Client: The target is an HMA (heavy-metal-associated) domain-containing protein from Pseudomonadota, and the site is a patch of its helices and adjoining loops.

The target sequence is: MFKGWKYNREAQVEHITLNVDGMKCGGCENGIKTALSACDGVAEVTASHKDKTVAVGFDPAKVSLEQIKQTIVAQGFQVS

The starting design, a 65-residue minibinder, is: SMREIIAIRILRKLRRVRRKARRSRSARTRRDIRDLADGIQEQVSKGHLDDAIRNLELAIRIVNQ

Folding the sequences together gives this model.
Amino acid sequence: MFKGWKYNREAQVEHITLNVDGMKCGGCENGIKTALSACDGVAEVTASHKDKTVAVGFDPAKVSLEQIKQTIVAQGFQVS
Amino acid sequence: SMREIIAIRILRKLRRVRRKARRSRSARTRRDIRDLADGIQEQVSKGHLDDAIRNLELAIRIVNQ
Repeated sequence: MFKGWKYNREAQVEHITLNVDGMKCGGCENGIKTALSACDGVAEVTASHKDKTVAVGFDPAKVSLEQIKQTIVAQGFQVS
Repeated sequence: SMREIIAIRILRKLRRVRRKARRSRSARTRRDIRDLADGIQEQVSKGHLDDAIRNLELAIRIVNQ
């Protein structure tokens, strides 16, 4: 029976890895992870100062890539 | 030196932020402040005071929400 079926929009998680310069140690990683995780729609964050990368899983219906980049810039880093 | 004064002020403010976070009902707030505090202490020990100040400002925003 199909009656009562609901289609819940599941989060459509996009994954991207950004090149980020200016992270000097694990403290910078913690700041980026905390700031991005506070954004609605950000699901996963991995930051590596050694690799100069920030990997982000996010729902593009809730947060834009530009907002993610601006959050990182506001923490004092450069995104390329 | 000025840098030592700045470092002391960062750590004093962090202590106040950590005290406020311990009273938070939000497990996420308590975890986030613990992680930021660890990072801030590392940044201060390495002389990365601008980075520490930015993380401290983030921590202050979180505990004041």

How do they meet?

Consultant: The binder's second and third helices, with the loop between them, face the target's K24 and C25 loop, its helix from G26 to S37, and its stretch around Q75. All structures and binding effects here are computed estimates that only experiments could confirm.

Client: The first mutant swaps R to K at position 28 and D to I at position 35, in binder helix 2. R28 hydrogen-bonds to the target's S37 backbone, and D35's backbone to the target's N30. Do these swaps reduce binding?

Consultant: Yes, they reduce predicted binding, so the starting design remains the current lead. No reliable bound pose emerges, and the loss cannot be assigned to either swap.

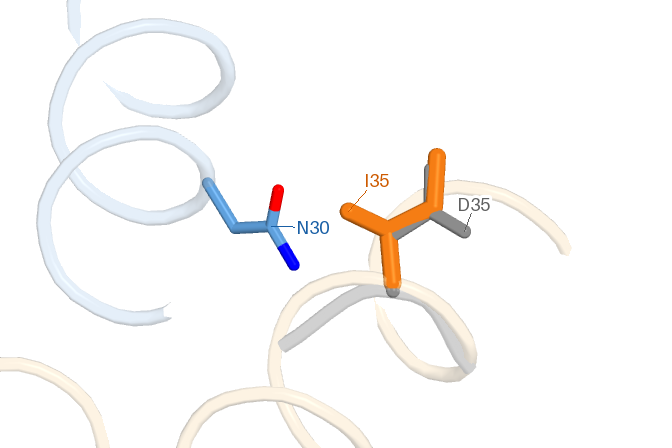
D to I at position 35 is overlaid on the earlier pose, with the old side chain gray, the new one orange and the target's N30 blue. Only one of the repeated predictions is pictured each time, with dashes for its possible hydrogen bonds; only those that persist from model to model count as bonds in the text.

Client: Binder E42, in helix 2, rests against the target's C25 and hydrogen-bonds to its G27 backbone. True or false: with E to M at position 42, the binder no longer binds as well as the current lead.

Consultant: True, it is predicted to bind far less well, with no settled placement. Methionine has no carboxylate to accept that hydrogen bond, which may be an important anchor.

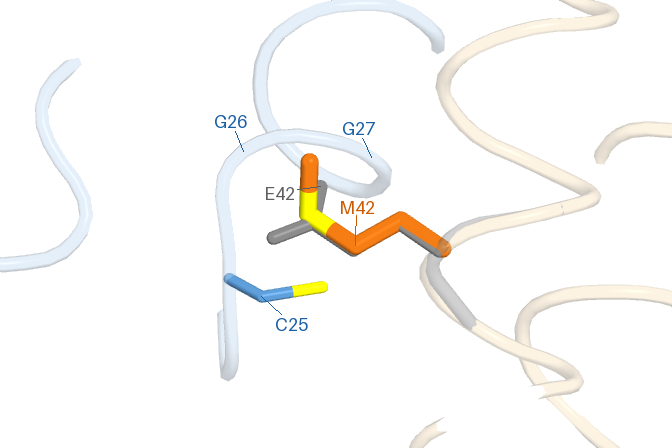
E to M at position 42 is overlaid on the earlier pose beside target C25, G26 and G27.

Client: Take S to A at position 45, in helix 2, with E to K at position 57, in helix 3. Neither original residue keeps steady contact with the target. Is the pair an upgrade?

Consultant: Yes, a predicted upgrade, and both swaps carry forward. The new residues make no lasting contact either, so the interface does not explain it. Alanine may stabilize its helix, or the added positive charge may help.

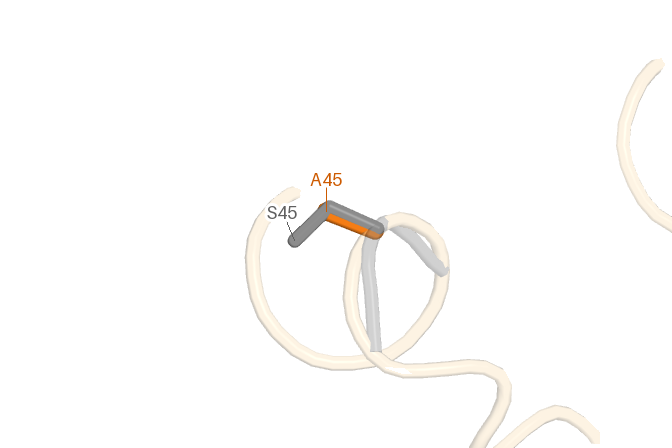
S to A at position 45 is shown, with no target residue near enough to draw.

Client: Binder D35 bonds through its backbone to the target's N30. Is binding worse or better with D to T at position 35?

Consultant: Better, by prediction, and this becomes the current lead. T35 keeps the backbone bond and also nestles against N30. An uncharged side chain offering some packing surface seems to suit this spot better than a carboxylate.

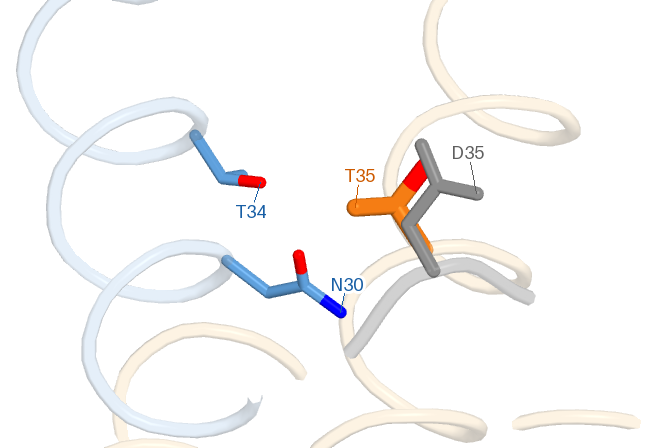
D to T at position 35 appears with target N30 and T34.

Client: Binder L58, in helix 3, lies against the target's T34 and A35. Does L to A at position 58 reduce binding?

Consultant: Yes, computed binding falls sharply, and the pose becomes uncertain. Alanine's lone methyl group probably cannot reach the small nonpolar patch that leucine covers.

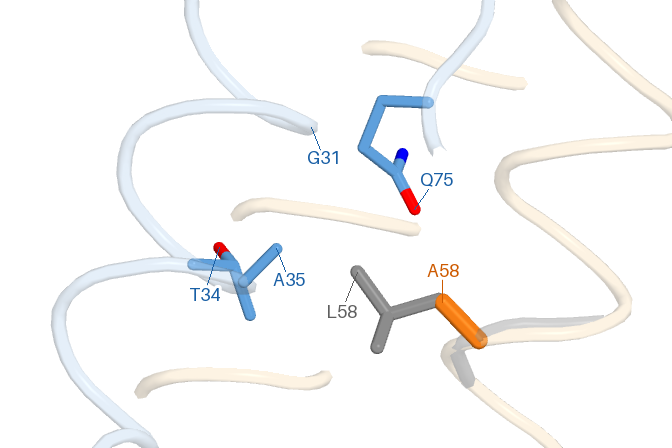
L to A at position 58 is overlaid on the earlier pose near target G31, T34, A35 and Q75.

Client: Now K to E at position 46 comes with L to N at position 58. Binder K46, in helix 2, only grazes the target's C25, while L58 covers its T34 and A35. True or false: this mutant binds less well than the current lead.

Consultant: True, far less well in the prediction, with no dependable pose. Short, polar asparagine likely fails to replace leucine's packing, as alanine does, though the charge reversal at 46 may contribute.

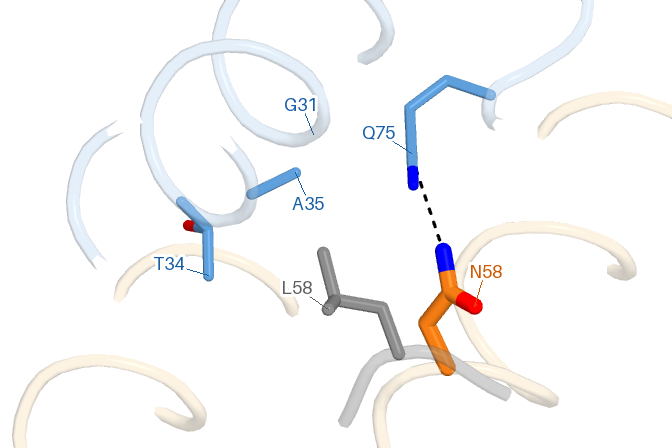
L to N at position 58 appears with target G31, T34, A35 and Q75.

Client: Binder E42 contacts the target's C25 and G27, and neighboring Q43 also leans on G27. Is E to T at position 42, with Q to L at position 43, an upgrade?

Consultant: No, a large predicted downgrade, without a clear binding arrangement. Threonine is probably too short to make glutamate's hydrogen bond. That fits the methionine result, but this pair cannot tell us what L43 does alone.

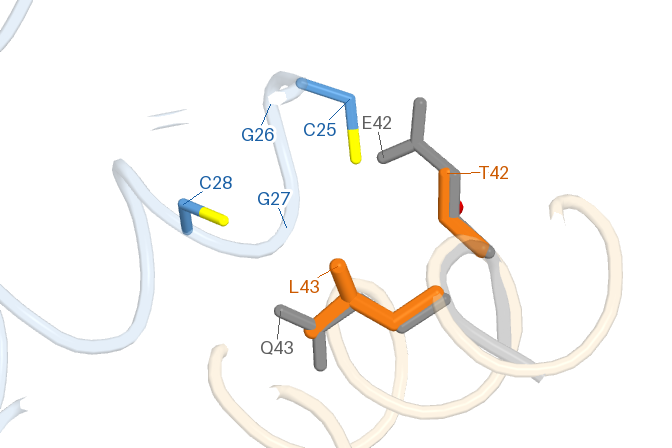
E to T at position 42 and Q to L at position 43 appear with target C25 through C28.

Client: Is binding worse or better with just Q to D at position 43, where the glutamine sits against the target's G27?

Consultant: Much worse, as modelled, and no trustworthy pose remains. Glycine leaves the target's backbone exposed, and aspartate may lose the packing there while bringing in a charge with no partner.

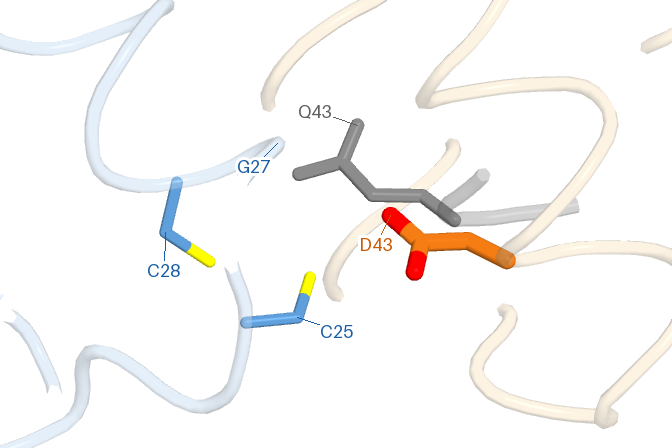
Q to D at position 43 appears with target C25, G27 and C28.

Client: Binder T35 touches the target's N30. R54, in binder helix 3, hydrogen-bonds to the target's Q75 backbone and lies along Q75 and G76. Does T to I at position 35, with R to Q at position 54, reduce binding?

Consultant: Yes, predicted binding drops steeply, leaving the placement unresolved. Losing arginine's reach is a plausible cause, but isoleucine at 35 now figures in two losing pairs and cannot be cleared.

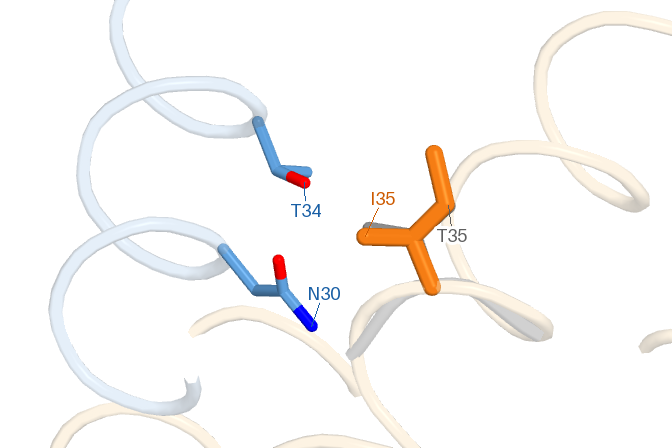
T to I at position 35 is overlaid on the earlier pose beside target N30 and T34.

Client: Binder I62, in helix 3, just brushes the target's T34. True or false: with I to V at position 62, the binder falls behind the current lead.

Consultant: True, it is expected to bind far less well. V62 brushes T34 too, so the contacts do not explain why removing a single carbon costs so much.

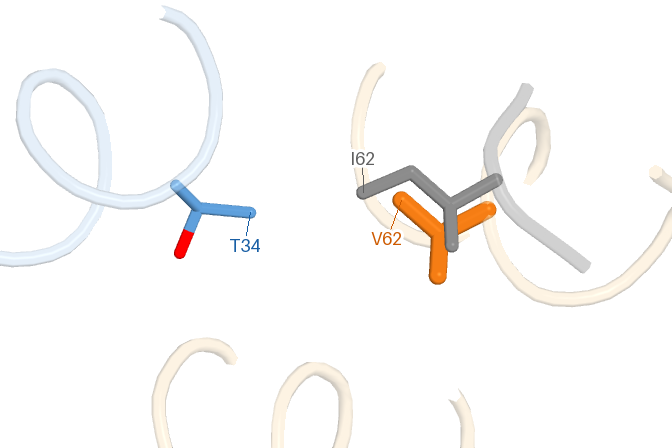
I to V at position 62 appears with target T34.

Client: Binder R28 hydrogen-bonds to the target's S37 backbone. Is R to E at position 28 an upgrade?

Consultant: No, a major computed downgrade, with no convincing pose. Glutamate cannot donate a hydrogen bond to a backbone carbonyl, and its negative charge may be unwelcome near the end of that target helix.

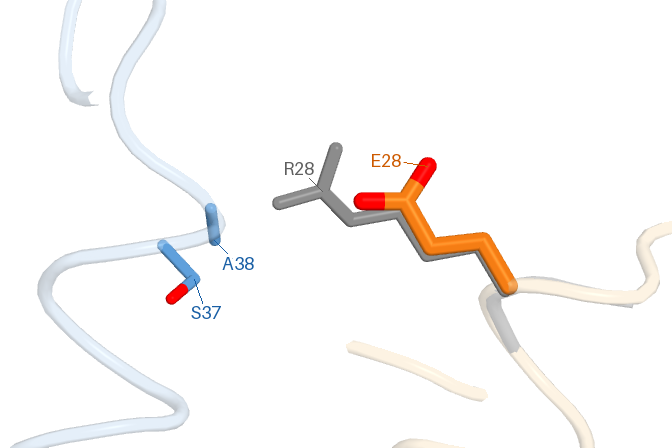
R to E at position 28 is overlaid on the earlier pose near target S37 and A38.

Client: Binder L36, in helix 2, presses on the target's T34, and R54 engages its Q75 and G76. Is binding worse or better with L to N at position 36 plus R to L at position 54?

Consultant: Far worse, by prediction, and the binder finds no definite seat. One swap makes a nonpolar contact polar, while the other removes a hydrogen-bond donor. Either could be responsible.

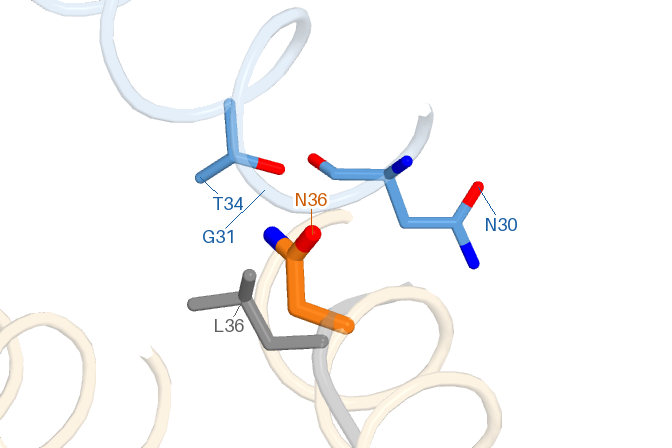
L to N at position 36 is overlaid on the earlier pose beside target N30, G31 and T34.

Client: Consider E to L at position 42 with R to E at position 54. The original residues bond to the target's backbone at G27 and Q75, respectively. Does this reduce binding?

Consultant: Yes, modelled binding is greatly reduced, and the pose is unreliable. Both backbone bonds are probably lost. Other mutants at these positions also fare badly, although R54 never changes alone, so its importance is less certain.

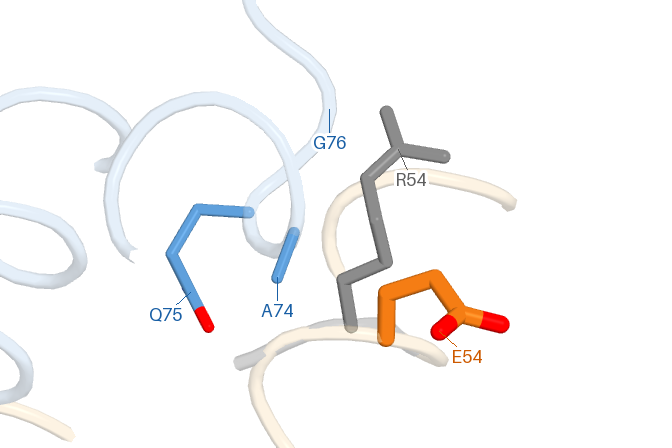
R to E at position 54 is overlaid on the earlier pose near target A74, Q75 and G76.

Client: H48, in the binder's loop, rests on the target's K24. True or false: with H to Y at position 48, the binder no longer binds as well as the current lead.

Consultant: False; it is predicted to bind better, and the swap is kept. Y48 lies against both K24 and C25 of the target. Its larger ring plausibly covers more of that loop, including the lysine's hydrocarbon stem.

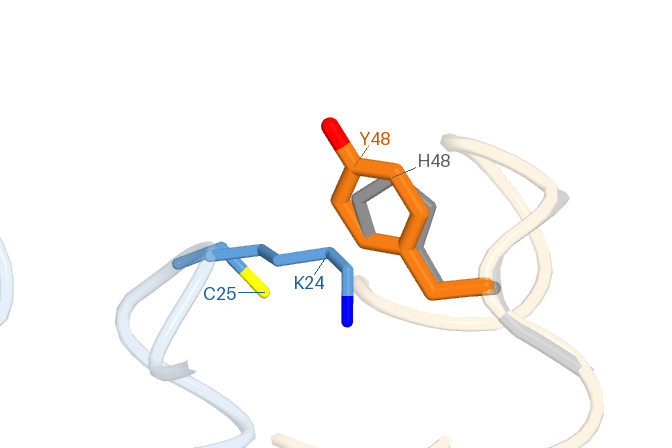
H to Y at position 48 appears with target K24 and C25.

Client: Is L to Y at position 58, where the leucine meets the target's T34 and A35, an upgrade?

Consultant: No, a predicted downgrade. Y58 keeps both contacts, and binder E42 gains one with the target's G26. Together with the heavier losses for alanine and asparagine, this suggests that the patch needs nonpolar bulk but fits leucine better than a big ring.

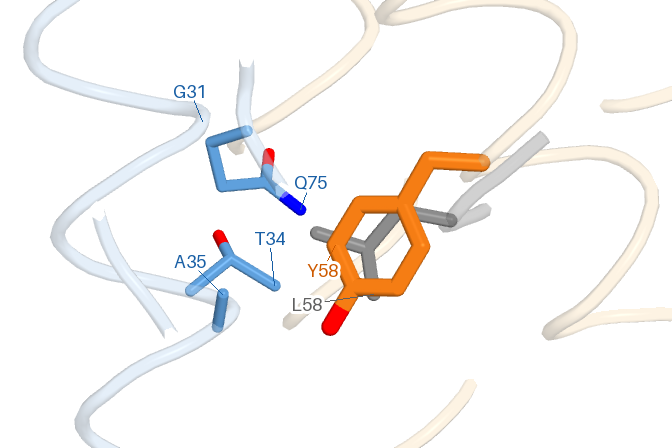
L to Y at position 58 appears with target G31, T34, A35 and Q75.

Client: Binder R28 bonds to the target's S37 backbone, and Q43 touches its G27. Is binding worse or better with R to K at position 28 plus Q to L at position 43?

Consultant: Better, as computed, and both join the current lead. K28 only skims S37, while L43 covers the target's C25 as well as G27. Binder K46 now settles against C25, and Y48 gives up that contact. Nonpolar packing around the cysteine may explain the gain, though neither swap is isolated. Each also appears in an earlier losing pair, so a poor pair need not condemn both members.

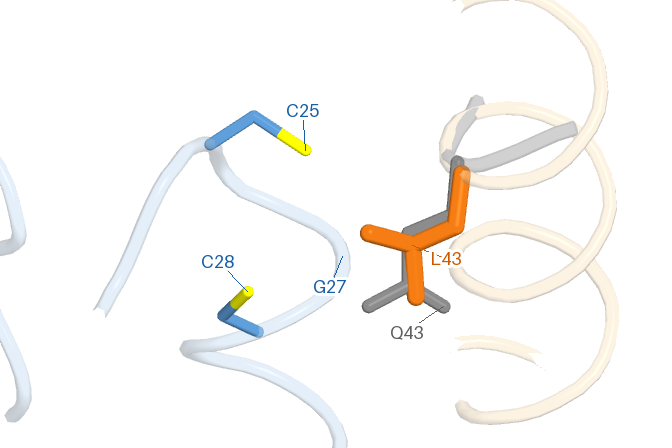
Q to L at position 43 appears with target C25, G27 and C28.

Client: Binder N55, in helix 3, hydrogen-bonds to the target's G27 backbone and to its Q75. Does N to Y at position 55 reduce binding?

Consultant: Yes, the predicted loss is large. Y55 bonds to Q75 and lies against it and the target's G31, but the G27 bond disappears. Although binder E42 gains contact with target G26, binder D51, R54 and L58 lose their packing on target C28, G76 and T34, respectively. The ring probably wedges the surfaces apart.

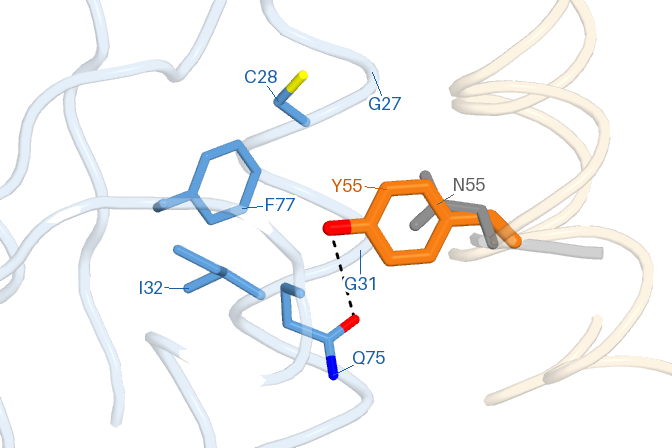
N to Y at position 55 appears among target residues including G27, G31 and Q75.

Client: Binder T35 has a backbone bond and a packing contact with the target's N30. True or false: with T to L at position 35, the binder falls behind the current lead.

Consultant: False; it is predicted to bind about as well, and the current lead keeps threonine. L35 preserves both interactions, suggesting that threonine's hydroxyl is dispensable.

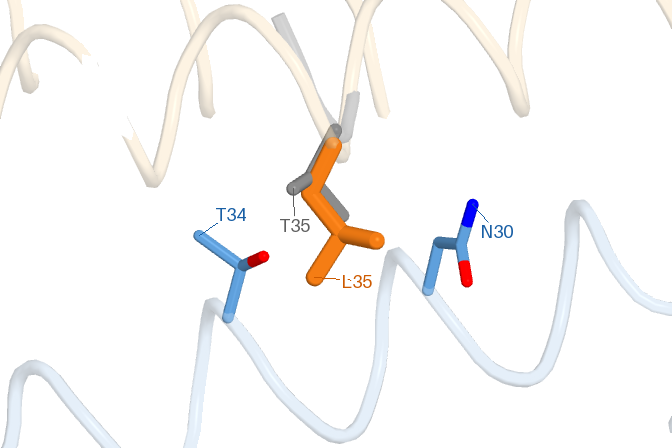
T to L at position 35 appears with target N30 and T34.

Client: Which design comes out best overall?

Consultant: The current lead, with a confidently modelled interface and far better predicted binding than the start. It carries R to K at position 28, D to T at position 35, Q to L at position 43, S to A at position 45, H to Y at position 48 and E to K at position 57.

Its sequence is: SMREIIAIRILRKLRRVRRKARRSRSAKTRRDIRTLADGIQELVAKGYLDDAIRNLKLAIRIVNQ

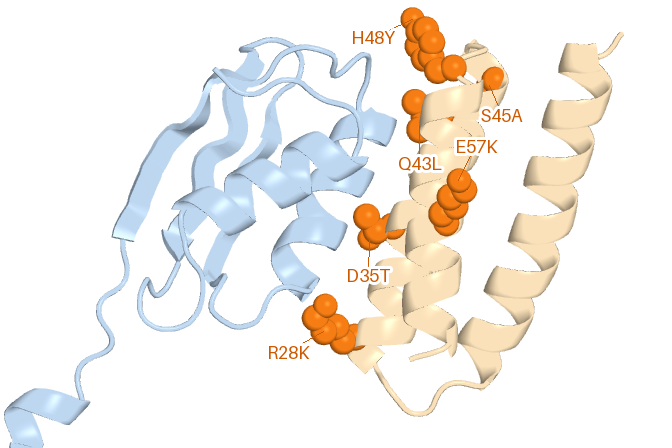
The whole final complex shows the target in pale blue and the binder in pale orange, with side chains that differ from the start as orange spheres.

Client: So what does this target want from a binder?

Consultant: The predictions favor polar side chains that reach its exposed backbone, surrounded by well-fitted nonpolar packing. Binder E42 and a compact N55 bond to the target's G27, while N55 and R54 engage its Q75. Binder D51 forms a salt bridge with the target's K24, though no mutant tests it.

For packing, they favor binder leucines at 36 and 58 against the target's T34, where binder D32 also rests, and leucine at 43 with K46 around the target's C25. Tyrosine suits position 48 over the target's K24, and uncharged threonine or leucine suits position 35 beside its N30. Binder A45 and K57 help as a pair without steady contact.

They disfavor acidic residues at binder positions 28 and 43, a bulky ring at 55, small, polar or aromatic replacements at 58, and trimming I62 to valine. Every mutant that replaces E42 or R54 is also predicted to bind far worse, so both are best retained.